The target is methylenetetrahydrofolate reductase from Apilactobacillus.

Target sequence: MMRSYLMSKQILSVEIAPDLLQIKSMRYYLNKWQPDFVSISNLSRFSFDNITQCASYIQKALNIPVVIHLTGISHNKREIDESLKILRQNNISNLLLLRGDKHGHIKNYFPYANELVKYVKSKNDKFKIMGACYPEVHPEAQSLIEDIQHLKTKVNAGCTQLISQMFFDNQKYYQFIKETNKQNIKVPILAGIMPITEMQTVNWLKKIKMDIPQFIQNNNDLKQAGIKFTIEQINDLYKNNVDGIHLYTMNNWSATDEIIKNIKRSELNE

Starting minibinder sequence: MSEEDKATLEFIRGTLREALAEIREENPEAYNEIFKAVFGHEPDEEDAEKEEEKQMEEYSEDELIKAFKDILLEYRALQ

Computed backbone of the complex, before any changes:
Amino acid sequence: MMRSYLMSKQILSVEIAPDLLQIKSMRYYLNKWQPDFVSISNLSRFSFDNITQCASYIQKALNIPVVIHLTGISHNKREIDESLKILRQNNISNLLLLRGDKHGHIKNYFPYANELVKYVKSKNDKFKIMGACYPEVHPEAQSLIEDIQHLKTKVNAGCTQLISQMFFDNQKYYQFIKETNKQNIKVPILAGIMPITEMQTVNWLKKIKMDIPQFIQNNNDLKQAGIKFTIEQINDLYKNNVDGIHLYTMNNWSATDEIIKNIKRSELNE
Amino acid sequence: MSEEDKATLEFIRGTLREALAEIREENPEAYNEIFKAVFGHEPDEEDAEKEEEKQMEEYSEDELIKAFKDILLEYRALQ
Repeated sequence: MMRSYLMSKQILSVEIAPDLLQIKSMRYYLNKWQPDFVSISNLSRFSFDNITQCASYIQKALNIPVVIHLTGISHNKREIDESLKILRQNNISNLLLLRGDKHGHIKNYFPYANELVKYVKSKNDKFKIMGACYPEVHPEAQSLIEDIQHLKTKVNAGCTQLISQMFFDNQKYYQFIKETNKQNIKVPILAGIMPITEMQTVNWLKKIKMDIPQFIQNNNDLKQAGIKFTIEQINDLYKNNVDGIHLYTMNNWSATDEIIKNIKRSELNE
Repeated sequence: MSEEDKATLEFIRGTLREALAEIREENPEAYNEIFKAVFGHEPDEEDAEKEEEKQMEEYSEDELIKAFKDILLEYRALQ
């Protein structure tokens, strides 16, 4: 499963929200964990300026690389250009480019993520672009093979790394990785992992019709069961030589800390 | 001032600036009350943004974080 031969170790990355009230926890835990990078959620109530200010803080004060999310479906070229200018001014060069959801005021200049990737690469070659991927067959795709052909188009447009949507069945992830190998997708793919430690998360997953792990049905202590499941899931992935993990923390510092203490990354060189 | 300190203050000040701007736009009556509750006096400038920046320059990191928390508490209380 090692797509980028010569990586020194399997990747651990985390996603957080830029909540100022948690700046002391953010500093303490990010310094303790030393993730290979931090991505900053764009699904929160925070402005792009506030997100980039938090990103600059993490990059400069904590010396950890950051990734900023941009979505295409609700932005025109001018708005993307303005965002890229702000990013350059803050020395932020790592982007996760997404289509986004069809809500409200859709401008439709970038209806597909590969077009956004191509546009951003044309404006400034210094940006390192990540794309999203989906270990399960996308509802709009006819097969896993077809879905990965579309992913290959995005990689060829300029993505150098991929981060998957969350999943709870590692076998589906391994099947997905096998097919990406068959289609010669050589960029690193990080497994997206979402701990289920609160009922609010369970309820949200049910609303979006995700398959829910069985441990939810049988547990008096969701937090501990969720932490245990996540540790076992991640260690199984690492044991099977995945390129790395992207942990959707939801700013749950204590649960995330317990998970990170108990996962075992391989050192690939030295 | 170190680069770490500059980035930290920009994150804090940027967050306060946006919170105050949102309150000013959405609820101007509450803005003066919140400003007074947090900074101890009504704004004395016609340019509220200039007065906000003046106040933020006088506050330490911990005082600015407390100010942000107080802004949120006061605004919620006025809703």

All structures and changes in binding described here are computed predictions, not measurements.

## Candidate 1: E10R+L16A

E10R+L16A ranks far worse than the starting design, which is retained. Binder E10 and L16, in helix 1, originally only graze target Q53 and L20, respectively. The candidate cannot be placed reliably on the target, so no new contacts explain the loss.

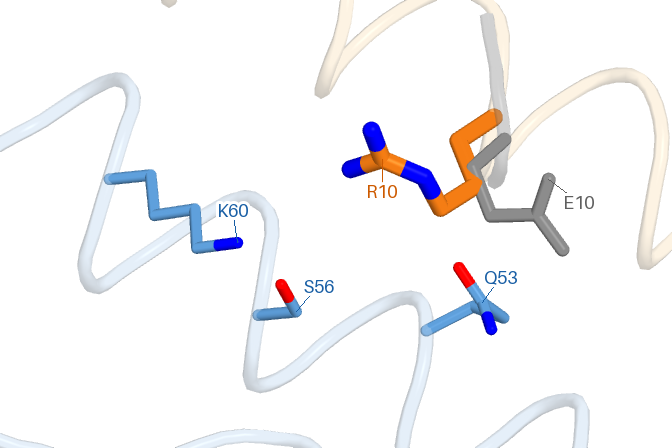
E10R with target Q53, S56 and K60, showing the old side chain in gray, the new one in orange and target residues in blue. These views use one predicted model apiece and draw its polar contacts as dashes; a bond that most other predictions lack is treated as absent in the text.

## Candidate 2: A7L+F11Y

With A7L+F11Y, predicted binding is greatly improved, and this candidate becomes the current lead. Binder A7 lies against target K60, whereas the longer leucine also reaches A61. Binder Y11 keeps the phenylalanine's contacts with target L20, I23, Q53, C54 and Y57, and binder E4 gains contacts with target R27, N31 and L62. Added nonpolar contact and the tyrosine hydroxyl may both help, but their effects are not separated.

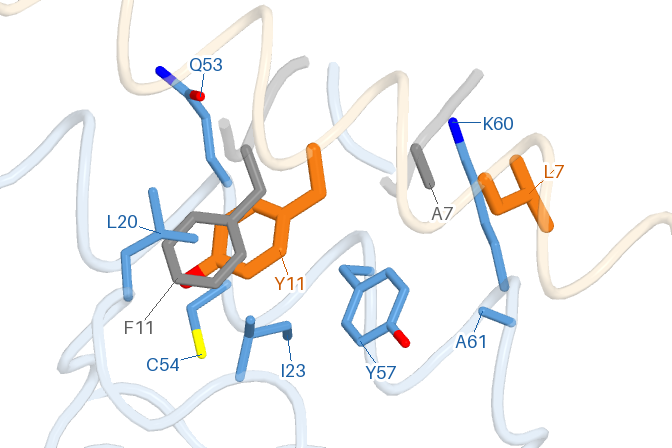
A7L+F11Y with target L20, I23, Q53, C54, Y57, K60 and A61.

## Candidate 3: E18S+F68Y

E18S+F68Y scores above the current lead and is carried forward. Binder E18 holds a negative charge near target D49. Serine probably relieves that repulsion, and it keeps a hydrogen bond to target Q53 while losing one to S47. In helix 4, binder Y68 covers target L20 and L21 as phenylalanine does. Either replacement could account for the gain.

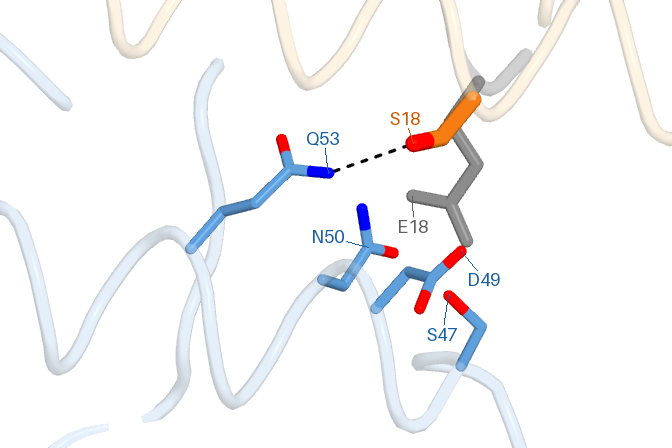
E18S with target S47, D49, N50 and Q53.

## Candidate 4: I12L+Y68F

The I12L+Y68F candidate is expected to be a weaker binder than the current lead. At binder position 12, leucine adds target I23 to the existing contact with L20, while binder F68 keeps target L20 but loses L21. Touching more of this hydrophobic patch from position 12 evidently does not ensure a gain.

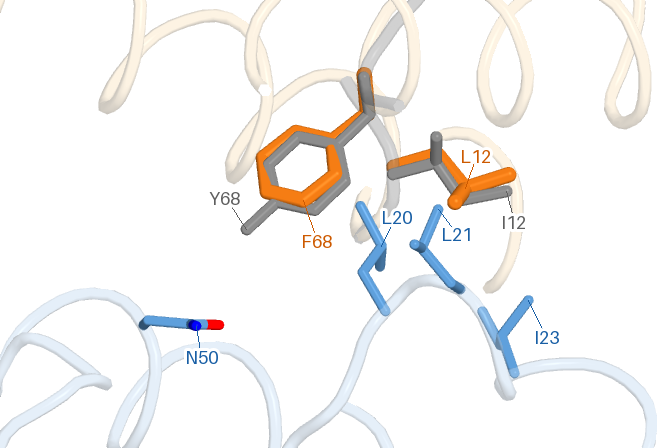
I12L+Y68F with target L20, L21, I23 and N50.

## Candidate 5: A19T+E52A

A19T+E52A ranks better and becomes the current lead. Binder A19 has no lasting target contact, and threonine only brushes target N50. Binder position 52, in helix 3, makes no stable contact before or after. The contacts do not explain the improvement.

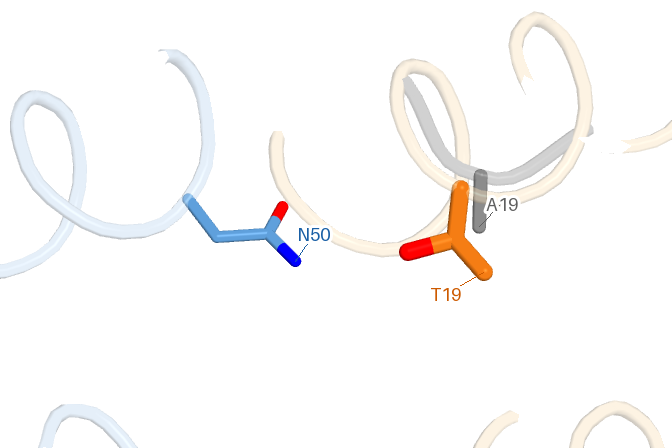
A19T with target N50.

## Candidate 6: E4K+K69H

Predicted binding is essentially unchanged by E4K+K69H, so the current lead stands. Binder E4 forms a salt bridge with target R27, hydrogen-bonds to N31 and rests against A61 and L62, whereas lysine merely skims A61. Binder position 69 stays on target L21. A new salt bridge from binder E61 to target R27 may offset the losses.

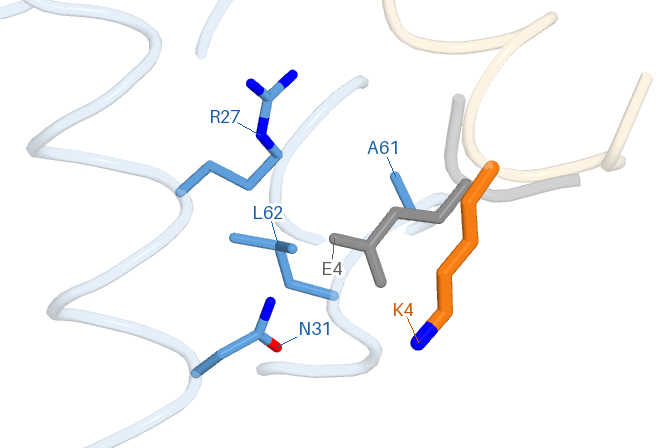
E4K with target R27, N31, A61 and L62.

## Candidate 7: T15S+Y68F

T15S+Y68F scores below the current lead. Serine preserves the hydrogen bond from binder position 15 to target Q53 but, lacking threonine's methyl group, loses target L20. Binder F68 still meets target L20 and L21. The missing methyl, the missing tyrosine hydroxyl or both could be responsible.

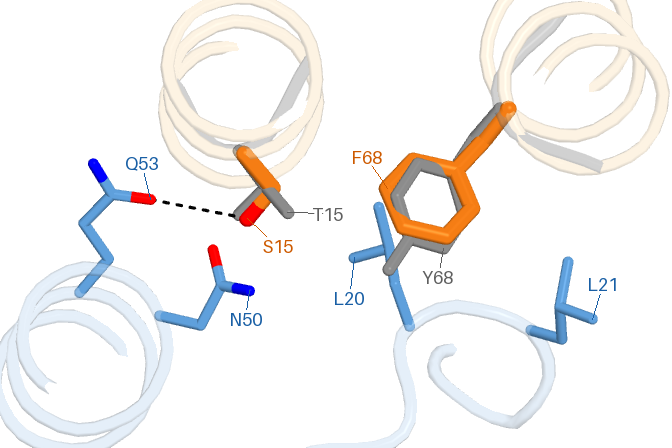
T15S+Y68F with target L20, L21, N50 and Q53.

## Candidate 8: E61W+Y68F

Predicted binding is reduced with E61W+Y68F. Binder E61, in helix 4, scarcely reaches target K24 and R27, while tryptophan settles against R27. Binder F68 retains target L20 and L21. Y68F is shared with candidates 4 and 7, which suggests that the hydroxyl matters, although it is never removed alone.

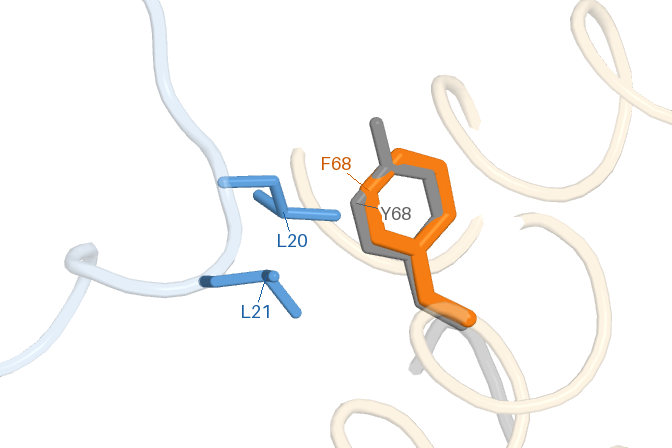
Y68F with target L20 and L21.

## Candidate 9: T8L+S18E

T8L+S18E ranks far worse than the current lead. Leucine at binder position 8 gains target I23 but gives up threonine's hydrogen bond to Y57. Glutamate at binder position 18 loses serine's hydrogen bonds to target N50 and Q53 and again approaches D49. Lost polar bonds and renewed repulsion are plausible causes.

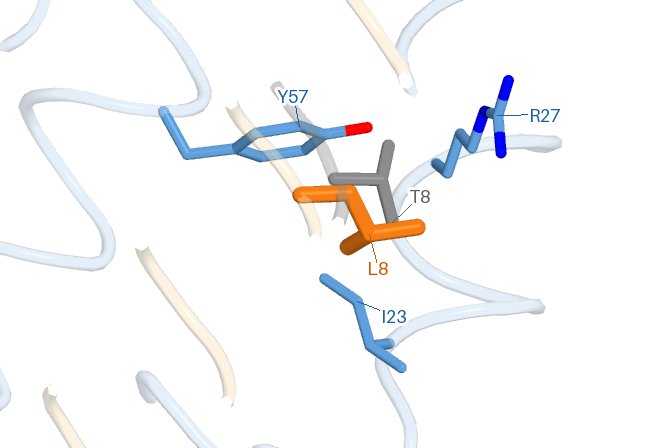
T8L with target I23, R27 and Y57.

## Candidate 10: T8F+Y11L

T8F+Y11L is expected to give a much weaker binder. Binder F8 spreads over target I23, K24, R27 and Y57 but cannot make threonine's hydrogen bond to Y57. Binder L11 loses the contact that tyrosine makes with target L20. The pair may suffer from excess bulk at one position and a missing ring at the other.

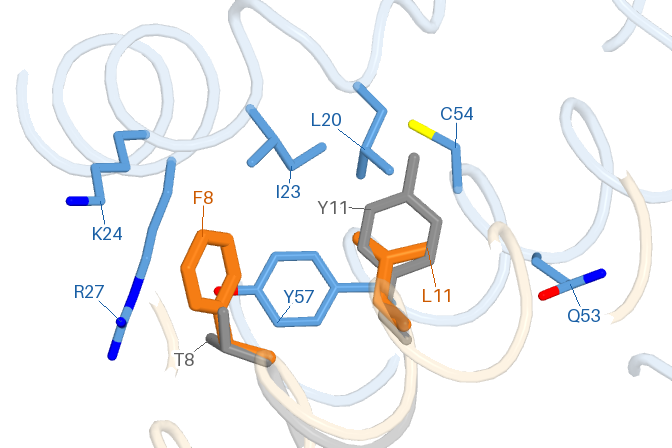
T8F+Y11L with target L20, I23, K24, R27, Q53, C54 and Y57.

## Candidate 11: E4V+T8V

The candidate carrying E4V+T8V scores below the current lead. Binder V4 loses the polar bonds to target R27 and N31 and only grazes A61. Binder V8, similar in size to threonine, gains target I23 but loses the hydrogen bond to Y57. Since candidate 6 tolerates losing E4, the hydroxyl at position 8 may be the more important loss.

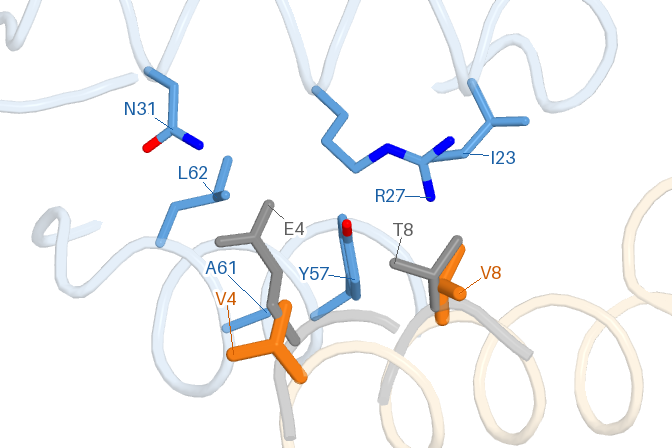
E4V+T8V with target I23, R27, N31, Y57, A61 and L62.

## Candidate 12: I12M+Y68I

I12M+Y68I ranks worse. Methionine extends binder position 12 from target L20 to I23 as well, and binder I68 still touches target L20 and L21. The retained contacts offer no clear explanation, though a broad ring may cover these leucines better than isoleucine does.

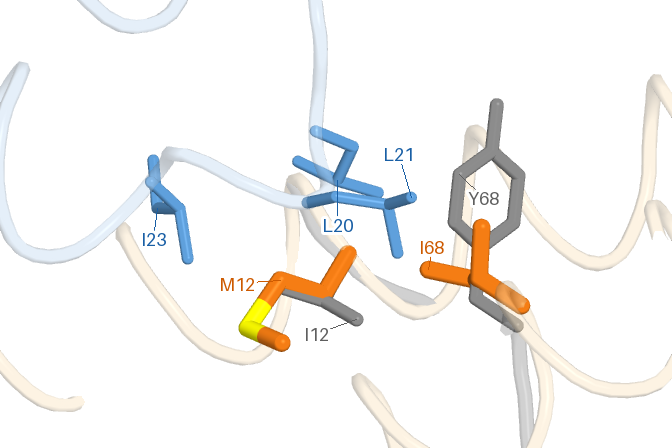
I12M+Y68I with target L20, L21 and I23.

## Candidate 13: E4Q+K69P

With E4Q+K69P, predicted binding is sharply reduced. Binder Q4 keeps the hydrogen bond to target N31 but loses the salt bridge to R27, and binder P69 remains against target L21. Candidate 6 tolerates other replacements at both positions, so disruption of helix 4 by proline, which lacks a backbone amide hydrogen, is a reasonable inference.

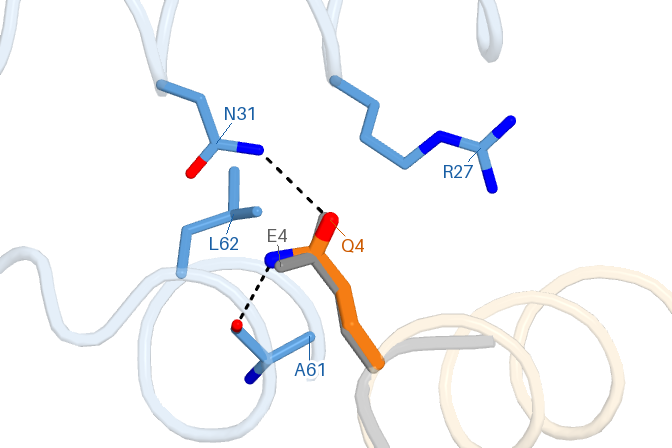
E4Q with target R27, N31, A61 and L62.

## Candidate 14: Y11V+L72S

Y11V+L72S scores far below the current lead. The short valine at binder position 11 keeps target Q53 and Y57 but no longer reaches L20, I23 or C54. Binder position 72 has only marginal contact with target L21 in either form. An underfilled interface is a likely cause, although serine could also destabilize helix 4.

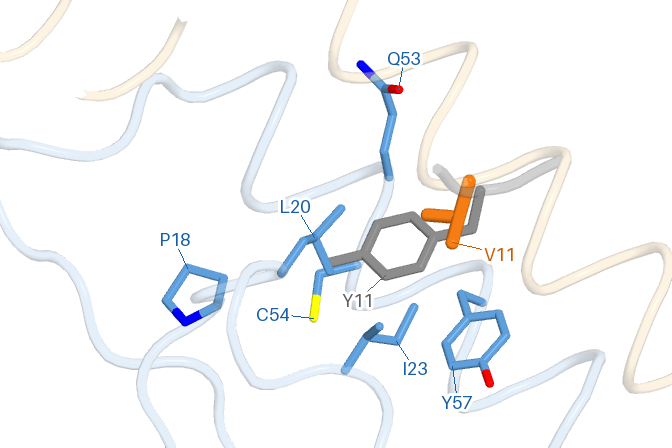
Y11V with target P18, L20, I23, Q53, C54 and Y57.

## Candidate 15: S2D+L7S

A much weaker binder is expected from S2D+L7S. Binder S2, in a loop, lightly touches target R27, and aspartate loses even that. Binder S7 contacts target Y57 and A61 instead of K60 and A61, while binder E4 and D5 both lose their salt bridges to target R27. Leucine may help seat this end of helix 1.

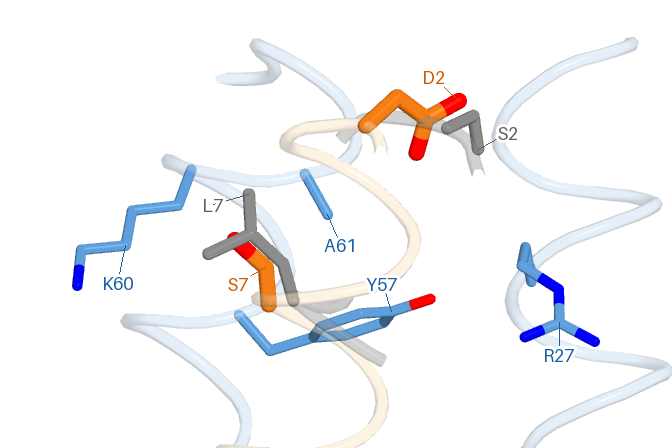
S2D+L7S with target R27, Y57, K60 and A61.

## Candidate 16: Y11F+I12L

Y11F+I12L ranks worse than the current lead. Binder F11 meets the same target residues as tyrosine, and binder L12 again adds target I23 to L20. The result fits a preference for tyrosine at position 11, but I12L also appears in candidate 4 and could itself be the cause.

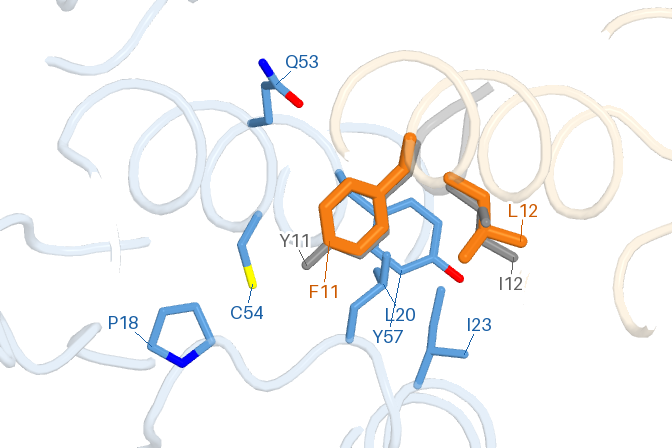
Y11F+I12L with target P18, L20, I23, Q53, C54 and Y57.

## Candidate 17: Y11V+I12R

Predicted binding is greatly reduced by Y11V+I12R, and no dependable bound structure emerges. In the current lead, binder Y11 and I12 both rest on target L20. Removing the ring while introducing a charge beside this nonpolar surface probably undermines the centre of the interface.

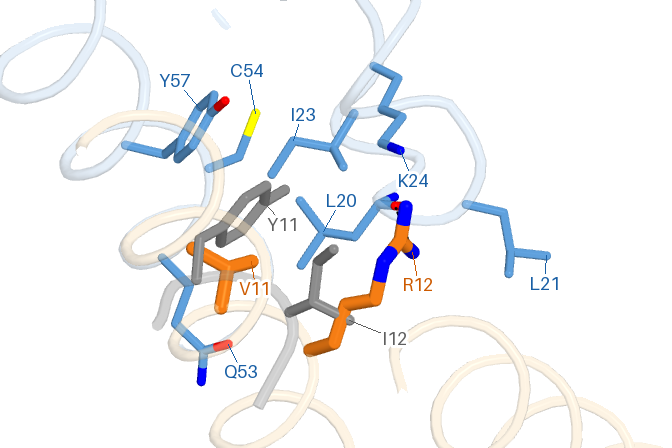
Y11V+I12R with target L20, L21, I23, K24, Q53, C54 and Y57.

## What the predictions favor

Candidate 5 is the best design overall. It carries A7L+F11Y+E18S+A19T+E52A+F68Y and ranks far better than the starting design, with a confidently predicted interface.

Final sequence: MSEEDKLTLEYIRGTLRSTLAEIREENPEAYNEIFKAVFGHEPDEEDAEKEAEKQMEEYSEDELIKAYKDILLEYRALQ

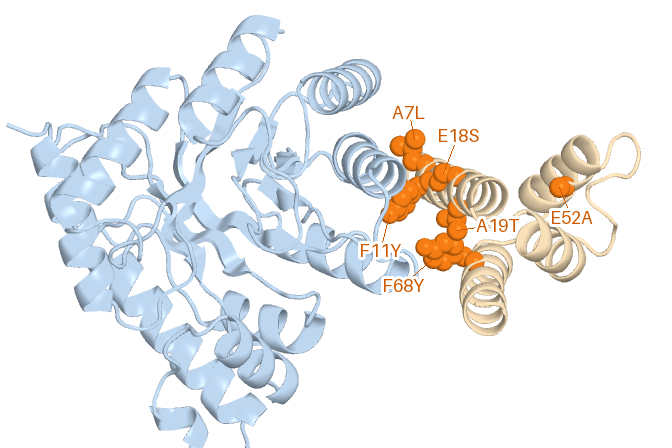
The whole final complex, with the target in pale blue, the binder in pale orange and side chains that differ from the start as orange spheres.

Because replacements come in pairs, preferences at single positions remain inferences. The predictions favor an aromatic residue, apparently tyrosine, at binder position 11, spanning target L20, I23, Q53, C54 and Y57. Around it, they favor binder L7 against target K60 and A61, binder I12 against target L20, and binder Y68 over target L20 and L21. Small hydroxyl-bearing side chains suit the neighbouring polar groups: binder T8 bonds to target Y57, T15 to target Q53, and S18 to target N50 and Q53. Binder E4 and D5 pair with target R27, and binder D62 with target K24, although E4 appears replaceable in at least one setting.

The predictions disfavor smaller aliphatic residues at binder position 11, nonpolar replacements at 8, serine at 7, arginine at 12, proline at 69 and a negative charge facing target D49. Extra contact with target I23 from binder position 8 or 12 never accompanies an improvement, so the modelled interface appears to reward well-matched side chains over simply adding hydrophobic contact.